# Designing a minibinder for a Thermoflavifilum methyltransferase

The site on methylated-DNA--protein-cysteine methyltransferase from Thermoflavifilum sp. poses a mixed chemical problem. One small binder must accommodate basic side chains, nonpolar patches and exposed backbone, spread across loops and helices. Every structure and effect described here is a computational prediction, with no binding measurement behind it.

Target sequence: MHRLFHQYYQSPIGWLHIQSTDEAIVAIEFCESVTEDEVPHALTQEACIQLQAYFASKRHRFELPIQLRGTTFQQQVWRQLMQIPYGATISYLTLAKLMGNTKSIRAVAHANARNPLAIIVPCHRVIGEDGSLVGYAAGIWRKQWLLEHESSAHQLTLHFS

Starting 80-residue binder: MKLTIEELSEVVRKVVELYMKENPELELKSVNLFPDENIVDVIFESDGLPYFLSVEIDPKDLRKVHVTEGGGGSWDLELN

Structure prediction before any mutation:
Amino acid sequence: MHRLFHQYYQSPIGWLHIQSTDEAIVAIEFCESVTEDEVPHALTQEACIQLQAYFASKRHRFELPIQLRGTTFQQQVWRQLMQIPYGATISYLTLAKLMGNTKSIRAVAHANARNPLAIIVPCHRVIGEDGSLVGYAAGIWRKQWLLEHESSAHQLTLHFS
Amino acid sequence: MKLTIEELSEVVRKVVELYMKENPELELKSVNLFPDENIVDVIFESDGLPYFLSVEIDPKDLRKVHVTEGGGGSWDLELN
Repeated sequence: MHRLFHQYYQSPIGWLHIQSTDEAIVAIEFCESVTEDEVPHALTQEACIQLQAYFASKRHRFELPIQLRGTTFQQQVWRQLMQIPYGATISYLTLAKLMGNTKSIRAVAHANARNPLAIIVPCHRVIGEDGSLVGYAAGIWRKQWLLEHESSAHQLTLHFS
Repeated sequence: MKLTIEELSEVVRKVVELYMKENPELELKSVNLFPDENIVDVIFESDGLPYFLSVEIDPKDLRKVHVTEGGGGSWDLELN
């Protein structure tokens, strides 16, 4: 059994509990309070550094070794989420289409809610067809905050004739 | 080294033009510039599905980019 390392990061929208093995980040979860003694690792420290830069709008991509722990289907959904860039959103229907099965919307939404790595696996970037937020495991207000935070990207309009 | 918005814009224009020429079914939906990272994210659409492209630009040589495609591979390009 591999030892887990723990670190907490205080974000503008609450505490994040970061867990890693000696090889990869395995969990990032919003929590209401710091409840466990920290056992830091170079990986949890690097995750805190990158989260700080993300919340400061200085980092738009995460570069961390991760391990996604879930069913094969869950892992496929989470990997698809990771392709959605900072500042963009897609619908649950579009995500199901990208998974190759439009009939899987409910299963995709369930996998989205089971995301083990908040922010880094960007489940907050999936919304309803009408633009509604629908839901977020850590509370819709955090999802709204994250989307508004990301909306400040430098957008360029290119015209081709 | 941090590229200017103008430098990022010029590089991405060339990449987008190449992709649309080689893939006429792609429609450009958005281009987002990240100067602090010398990265540009491009979203195309084809048949109602998004196609994500990420372009990392070498600040020492603007002809050299590293392109990552959503769901696919990545490679280096040298632009003219």

Each trial modifies the best design so far and is compared with it. All replacements are in the binder.

## 1. M20N and F52W

Together, M20N in helix 1 and F52W in strand 3 are expected to reduce affinity. Binder Met20 only grazes target Phe160, whereas Phe52 rests against target Gln83, Ile84 and Pro85. Tryptophan may be too bulky there, but the variant has no reliable pose and neither replacement is tested alone.

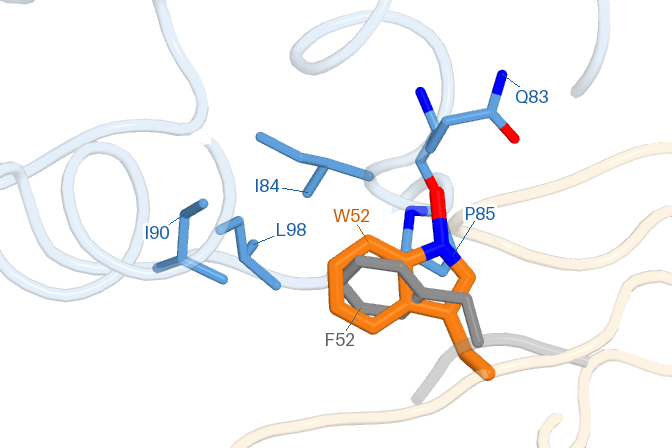
F52W near target Gln83, Ile84 and Pro85, with the old side chain gray, the new one orange and target residues blue. The close-ups each come from a single predicted structure, whose polar contacts are dashed; the description keeps to bonds found in a majority of the models.

## 2. E37H and L49E

A large reduction in affinity is expected from E37H with L49E. In a binder loop, Glu37 lies against target Arg59 and hydrogen-bonds to His60, while Leu49 in strand 3 meets target Lys97 and Leu98. Removing an acid from basic surroundings and placing one beside leucine could both hurt, though the variant's pose is too uncertain to tell.

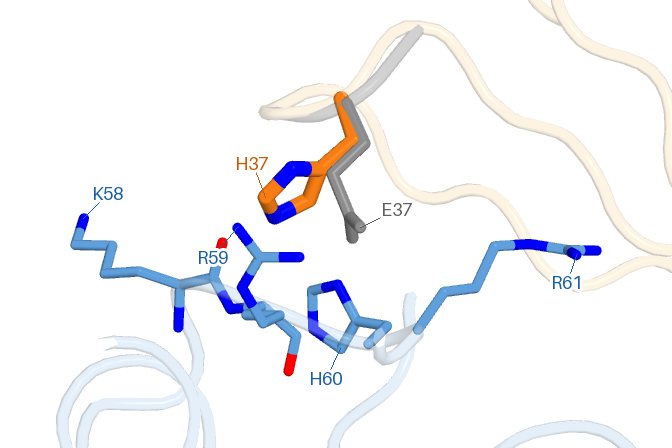
E37H near target Lys58, Arg59, His60 and Arg61, with the variant overlaid on the earlier pose.

## 3. I5L

I5L, in helix 1, is expected to leave affinity about the same. Leucine sits more fully against target His154 than isoleucine does, to no evident benefit, so Ile5 stays.

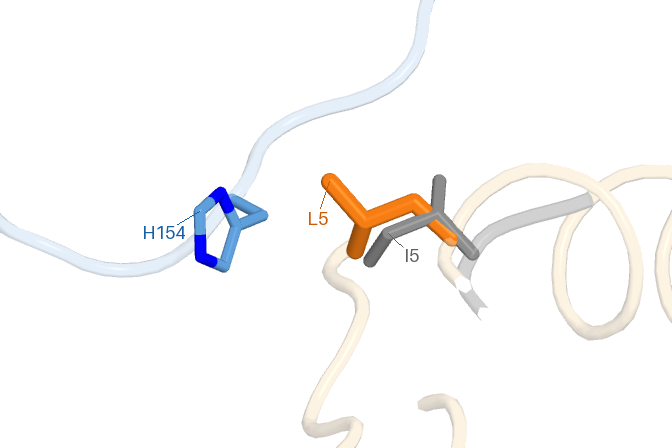
I5L beside target His154.

## 4. P35D and D36T

Little change in affinity is expected from the loop replacements P35D and D36T. Aspartate loses most of proline's contact with target His154, and threonine only brushes target Ser57, Lys58 and His60. Neither is kept.

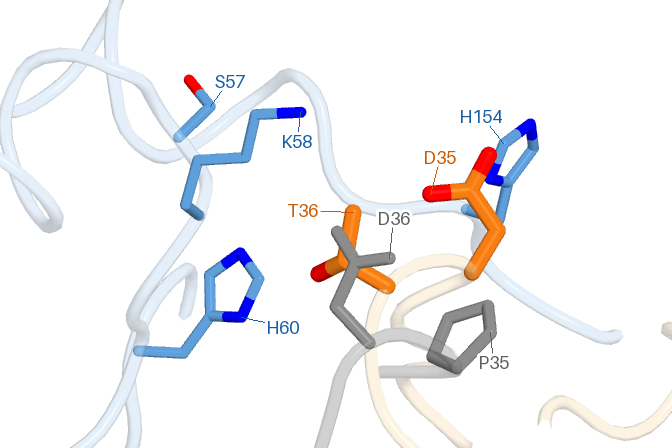
P35D and D36T near target Ser57, Lys58, His60 and His154.

## 5. I39Y

I39Y, in strand 2, is expected to enhance affinity and is carried forward. Both side chains touch target Arg61, but an aromatic ring plausibly offers its flat, positive guanidinium group a better partner. Binder Glu56 also comes to lie against that arginine.

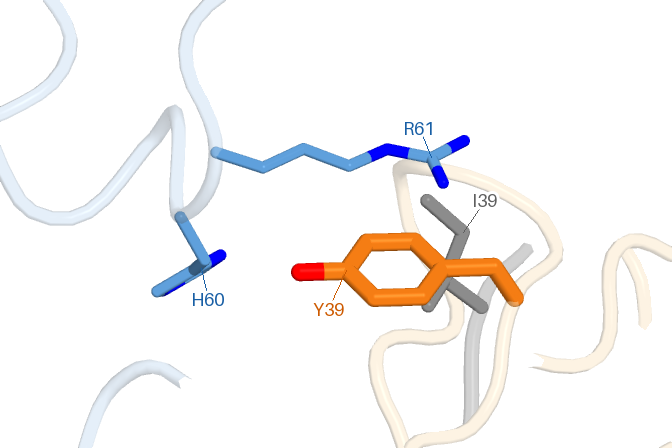
I39Y beside target His60 and Arg61.

## 6. Y39R

With Y39R, affinity is expected to fall. The new arginine still touches target Arg61, but brings like charges together, and binder Glu56 no longer lies against it. Repulsion and loss of the ring are likely causes, and Tyr39 stays.

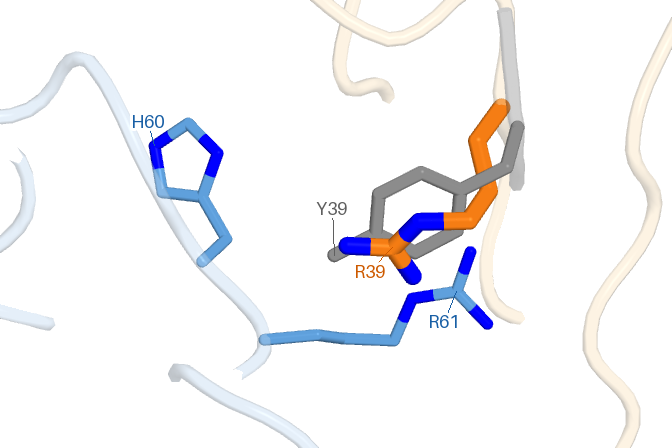
Y39R beside target His60 and Arg61.

## 7. N32L

Enhanced affinity is expected from N32L in strand 1. Asparagine only skims target Tyr86, His154 and Gln155, while leucine settles against Gln155. A nonpolar side chain probably covers this surface with less cost in shedding water. Leu32 joins the best design so far.

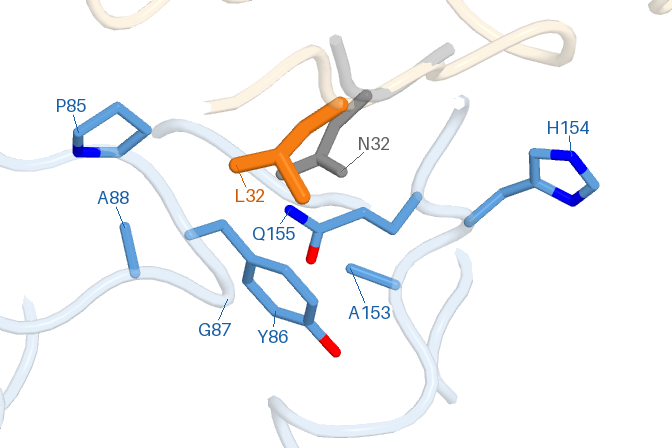
N32L near target Tyr86, Gly87, His154 and Gln155.

## 8. V31A and Y39R

V31A combined with Y39R is expected to reduce affinity sharply. In strand 1, binder Val31 shares a backbone hydrogen bond with target Leu156 and nestles against Leu156 and Leu158. Alanine loses the bond and most of that contact, while Arg39 again confronts target Arg61. The drop exceeds that for Y39R alone, suggesting that alanine adds to the cost here.

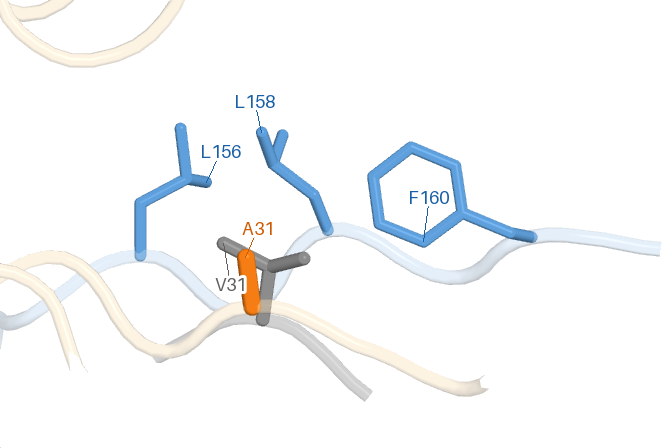
V31A near target Leu156, Leu158 and Phe160.

## 9. L32D

L32D is expected to bring a steep loss of affinity. Aspartate gives up leucine's contact with target Gln155 and merely grazes Tyr86 and His154. Binder helix 1 also loses contacts with target Leu158 and Phe160. The order of leucine, then asparagine, then aspartate suggests that this position disfavors polarity, especially a negative charge.

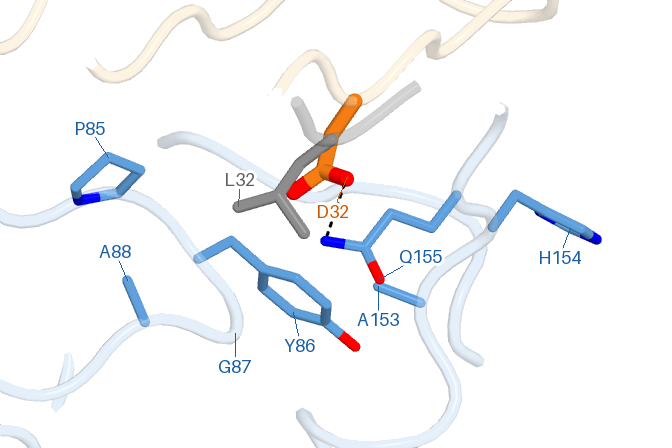
L32D near target Tyr86, Gly87, His154 and Gln155.

## 10. E56D and G70A

The pair E56D and G70A is expected to enhance affinity, and both are retained. In strand 3, the shorter aspartate preserves the salt bridge to target Arg61, although binder Ser54 loses its hydrogen bond to that residue. In a loop, alanine adds a methyl group against target Gln83, which glycine scarcely reaches. Either replacement could account for the gain.

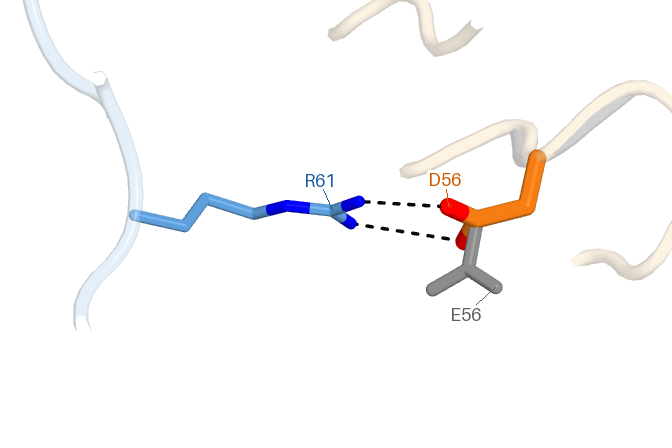
E56D beside target Arg61.

## 11. L33F

Affinity is expected to hold steady with L33F in strand 1. Phenylalanine keeps leucine's backbone hydrogen bond to target His154 and its contact with Leu156. The ring appears tolerated but offers no advantage, so Leu33 remains.

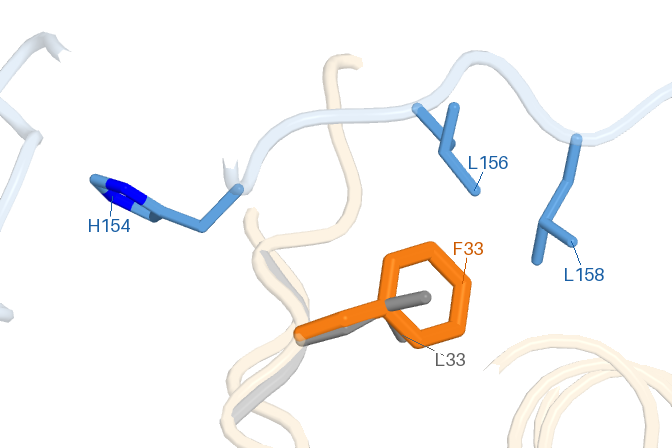
L33F near target His154, Leu156 and Leu158.

## 12. S30K and D36T

S30K with D36T is expected to enhance affinity, and both enter the best design so far. Serine in strand 1 hardly reaches target Gln155, whereas the longer lysine lies along it and hydrogen-bonds to the backbone of target Gly87. Binder Leu32 now meets Gly87 too. Thr36 remains peripheral, so the contacts point toward lysine, but no trial isolates it.

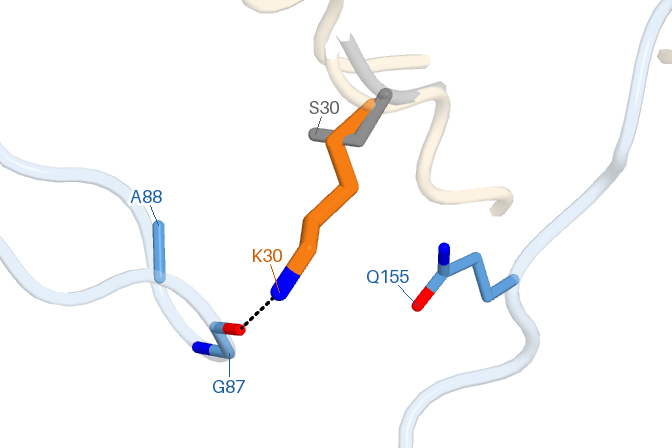
S30K near target Gly87, Ala88 and Gln155.

## 13. L28Y and L33F

Reduced affinity is expected when L28Y accompanies L33F in strand 1. Like leucine, Tyr28 touches target Leu158, and it also reaches Phe160, while Phe33 adds target Gln155. However, binder Ile5 leaves target His154, Ser9 leaves Leu156, and Lys30 loses its bond to Gly87. The rings seem to rearrange the interface without improving it.

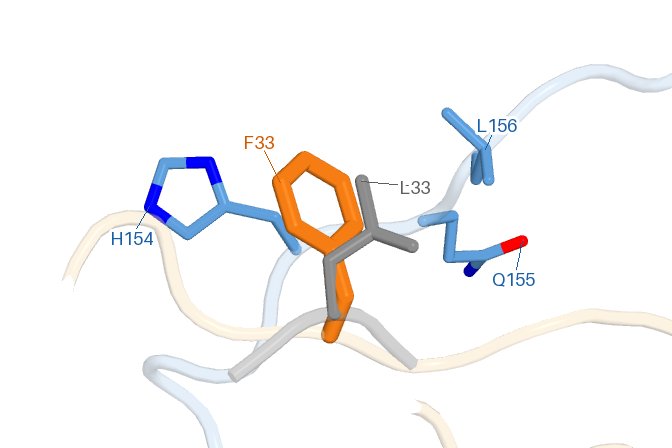
L33F near target His154, Gln155 and Leu156.

## 14. L28Y

On its own, L28Y is also expected to reduce affinity. Tyrosine hydrogen-bonds to the backbone of target Leu156 and Leu158, yet binder Ser9 and Val16 lose their respective contacts with those leucines, and the Lys30 bond disappears. Its bulk may displace this target segment. Leu28 stays.

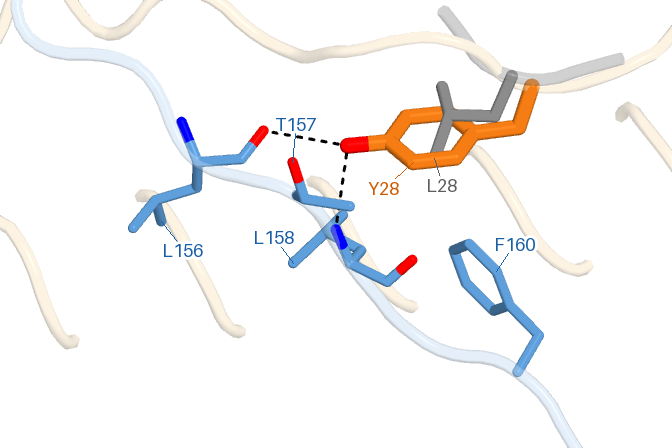
L28Y near target Leu156, Thr157, Leu158 and Phe160.

## 15. R13E and V31W

Making R13E and V31W together is expected to lower affinity. In helix 1, Arg13 touches target Leu158, whereas Glu13 meets Phe160. Trp31 reaches target Leu158 and Phe160 but loses valine's contact and backbone bond with Leu156. Disturbed strand pairing is a plausible cause, although the charge reversal may contribute.

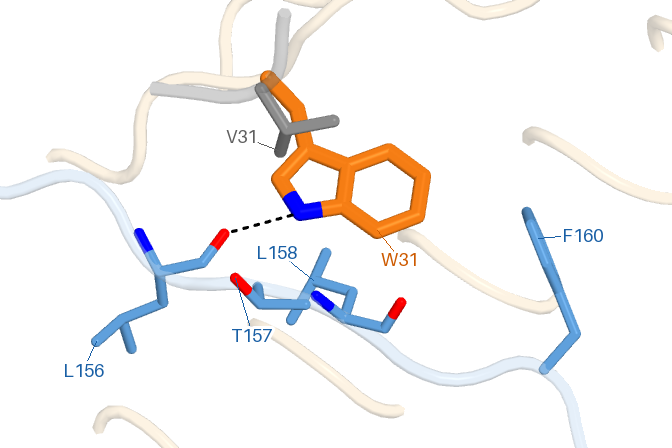
V31W near target Leu156, Thr157, Leu158 and Phe160.

## 16. S9Y

No appreciable change in affinity is expected for S9Y in helix 1. Tyrosine keeps serine's contact with target Leu156, adds Leu158 and hydrogen-bonds to the backbone of His159. Binder Lys30 loses its bond to target Gly87, perhaps offsetting these additions. Ser9 is retained.

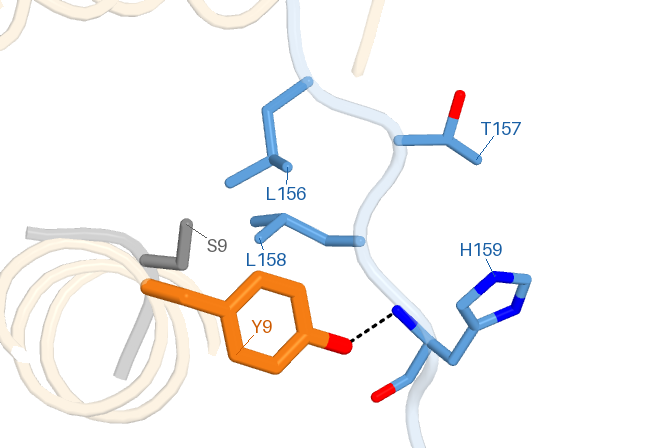
S9Y near target Leu156, Thr157, Leu158 and His159.

## 17. L28Y and V31A

L28Y paired with V31A is expected to leave affinity essentially unchanged, so neither is adopted. Ala31 loses valine's side-chain contacts but keeps the backbone bond to target Leu156. Tyr28 hydrogen-bonds to that residue's backbone and covers target Thr157, Leu158 and Phe160. Since tyrosine alone fares worse, the smaller neighbor probably makes room for its ring.

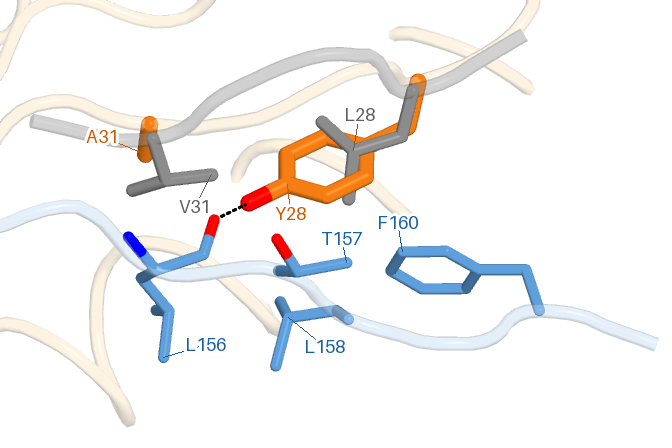
L28Y and V31A near target Leu156, Thr157, Leu158 and Phe160.

## 18. E37A and A70L

The loop replacements E37A and A70L are expected to reduce affinity. Ala37 makes no lasting target contact, forfeiting glutamate's hydrogen bonds to His60 and its contact with Arg59. Leu70 touches target Gln83 as alanine does, while binder Ile43 leaves target Pro85. Losing glutamate is the likelier cause, though the replacements are not separated.

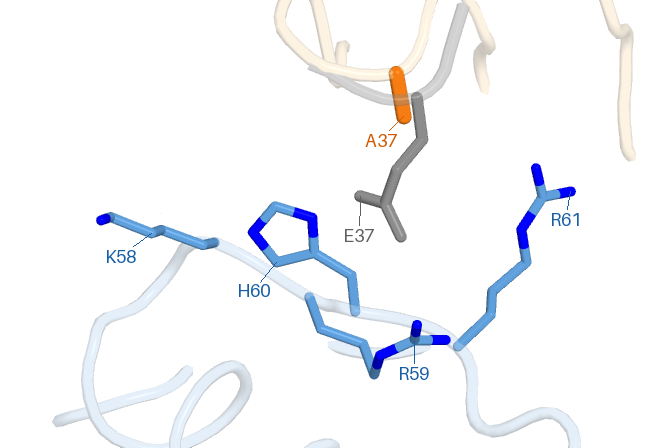
E37A near target Lys58, Arg59, His60 and Arg61.

## What this target wants

The best design overall comes from trial 12 and carries S30K, N32L, D36T, I39Y, E56D and G70A. Its interface is confidently modelled, and it is expected to have much higher affinity than the starting binder.

Final sequence: MKLTIEELSEVVRKVVELYMKENPELELKKVLLFPTENYVDVIFESDGLPYFLSVDIDPKDLRKVHVTEAGGGSWDLELN

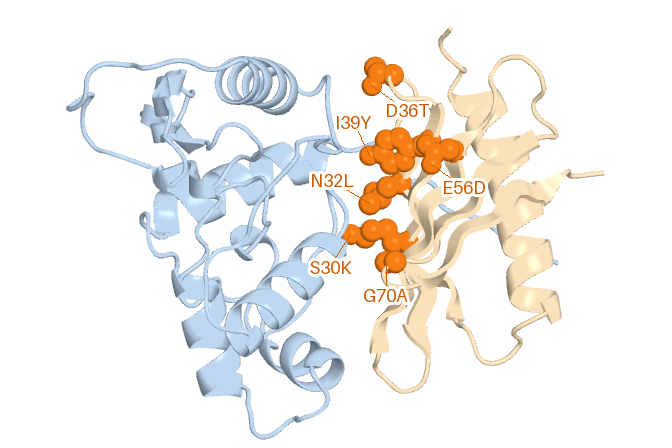
The final complex, with the target pale blue, the binder pale orange and side chains that differ from the start as orange spheres.

The predictions favor a binder strand that pairs with the target backbone, Val31 with Leu156 and Leu33 with His154. Binder Leu28 and Val31, aided by helix 1, supply moderately sized nonpolar side chains against the target segment from Leu156 to Phe160. Beside target Gln155, binder position 32 does best with leucine, and Lys30 reaches Gly87, although its individual worth is unresolved.

Around target Arg59, His60 and Arg61, the favored design presents aromatic Tyr39 and the acids Glu37 and Asp56. It also keeps binder Phe52 against target Gln83 through Pro85, Leu49 and Pro50 against Leu98, and Ala70 against Gln83, though none of these is varied alone.

The predictions argue against arginine at binder position 39, aspartate at 32, tyrosine at 28 without room beside it and, less certainly, tryptophan at 31 or removal of Glu37. Added contacts are not enough when they come at the expense of existing ones.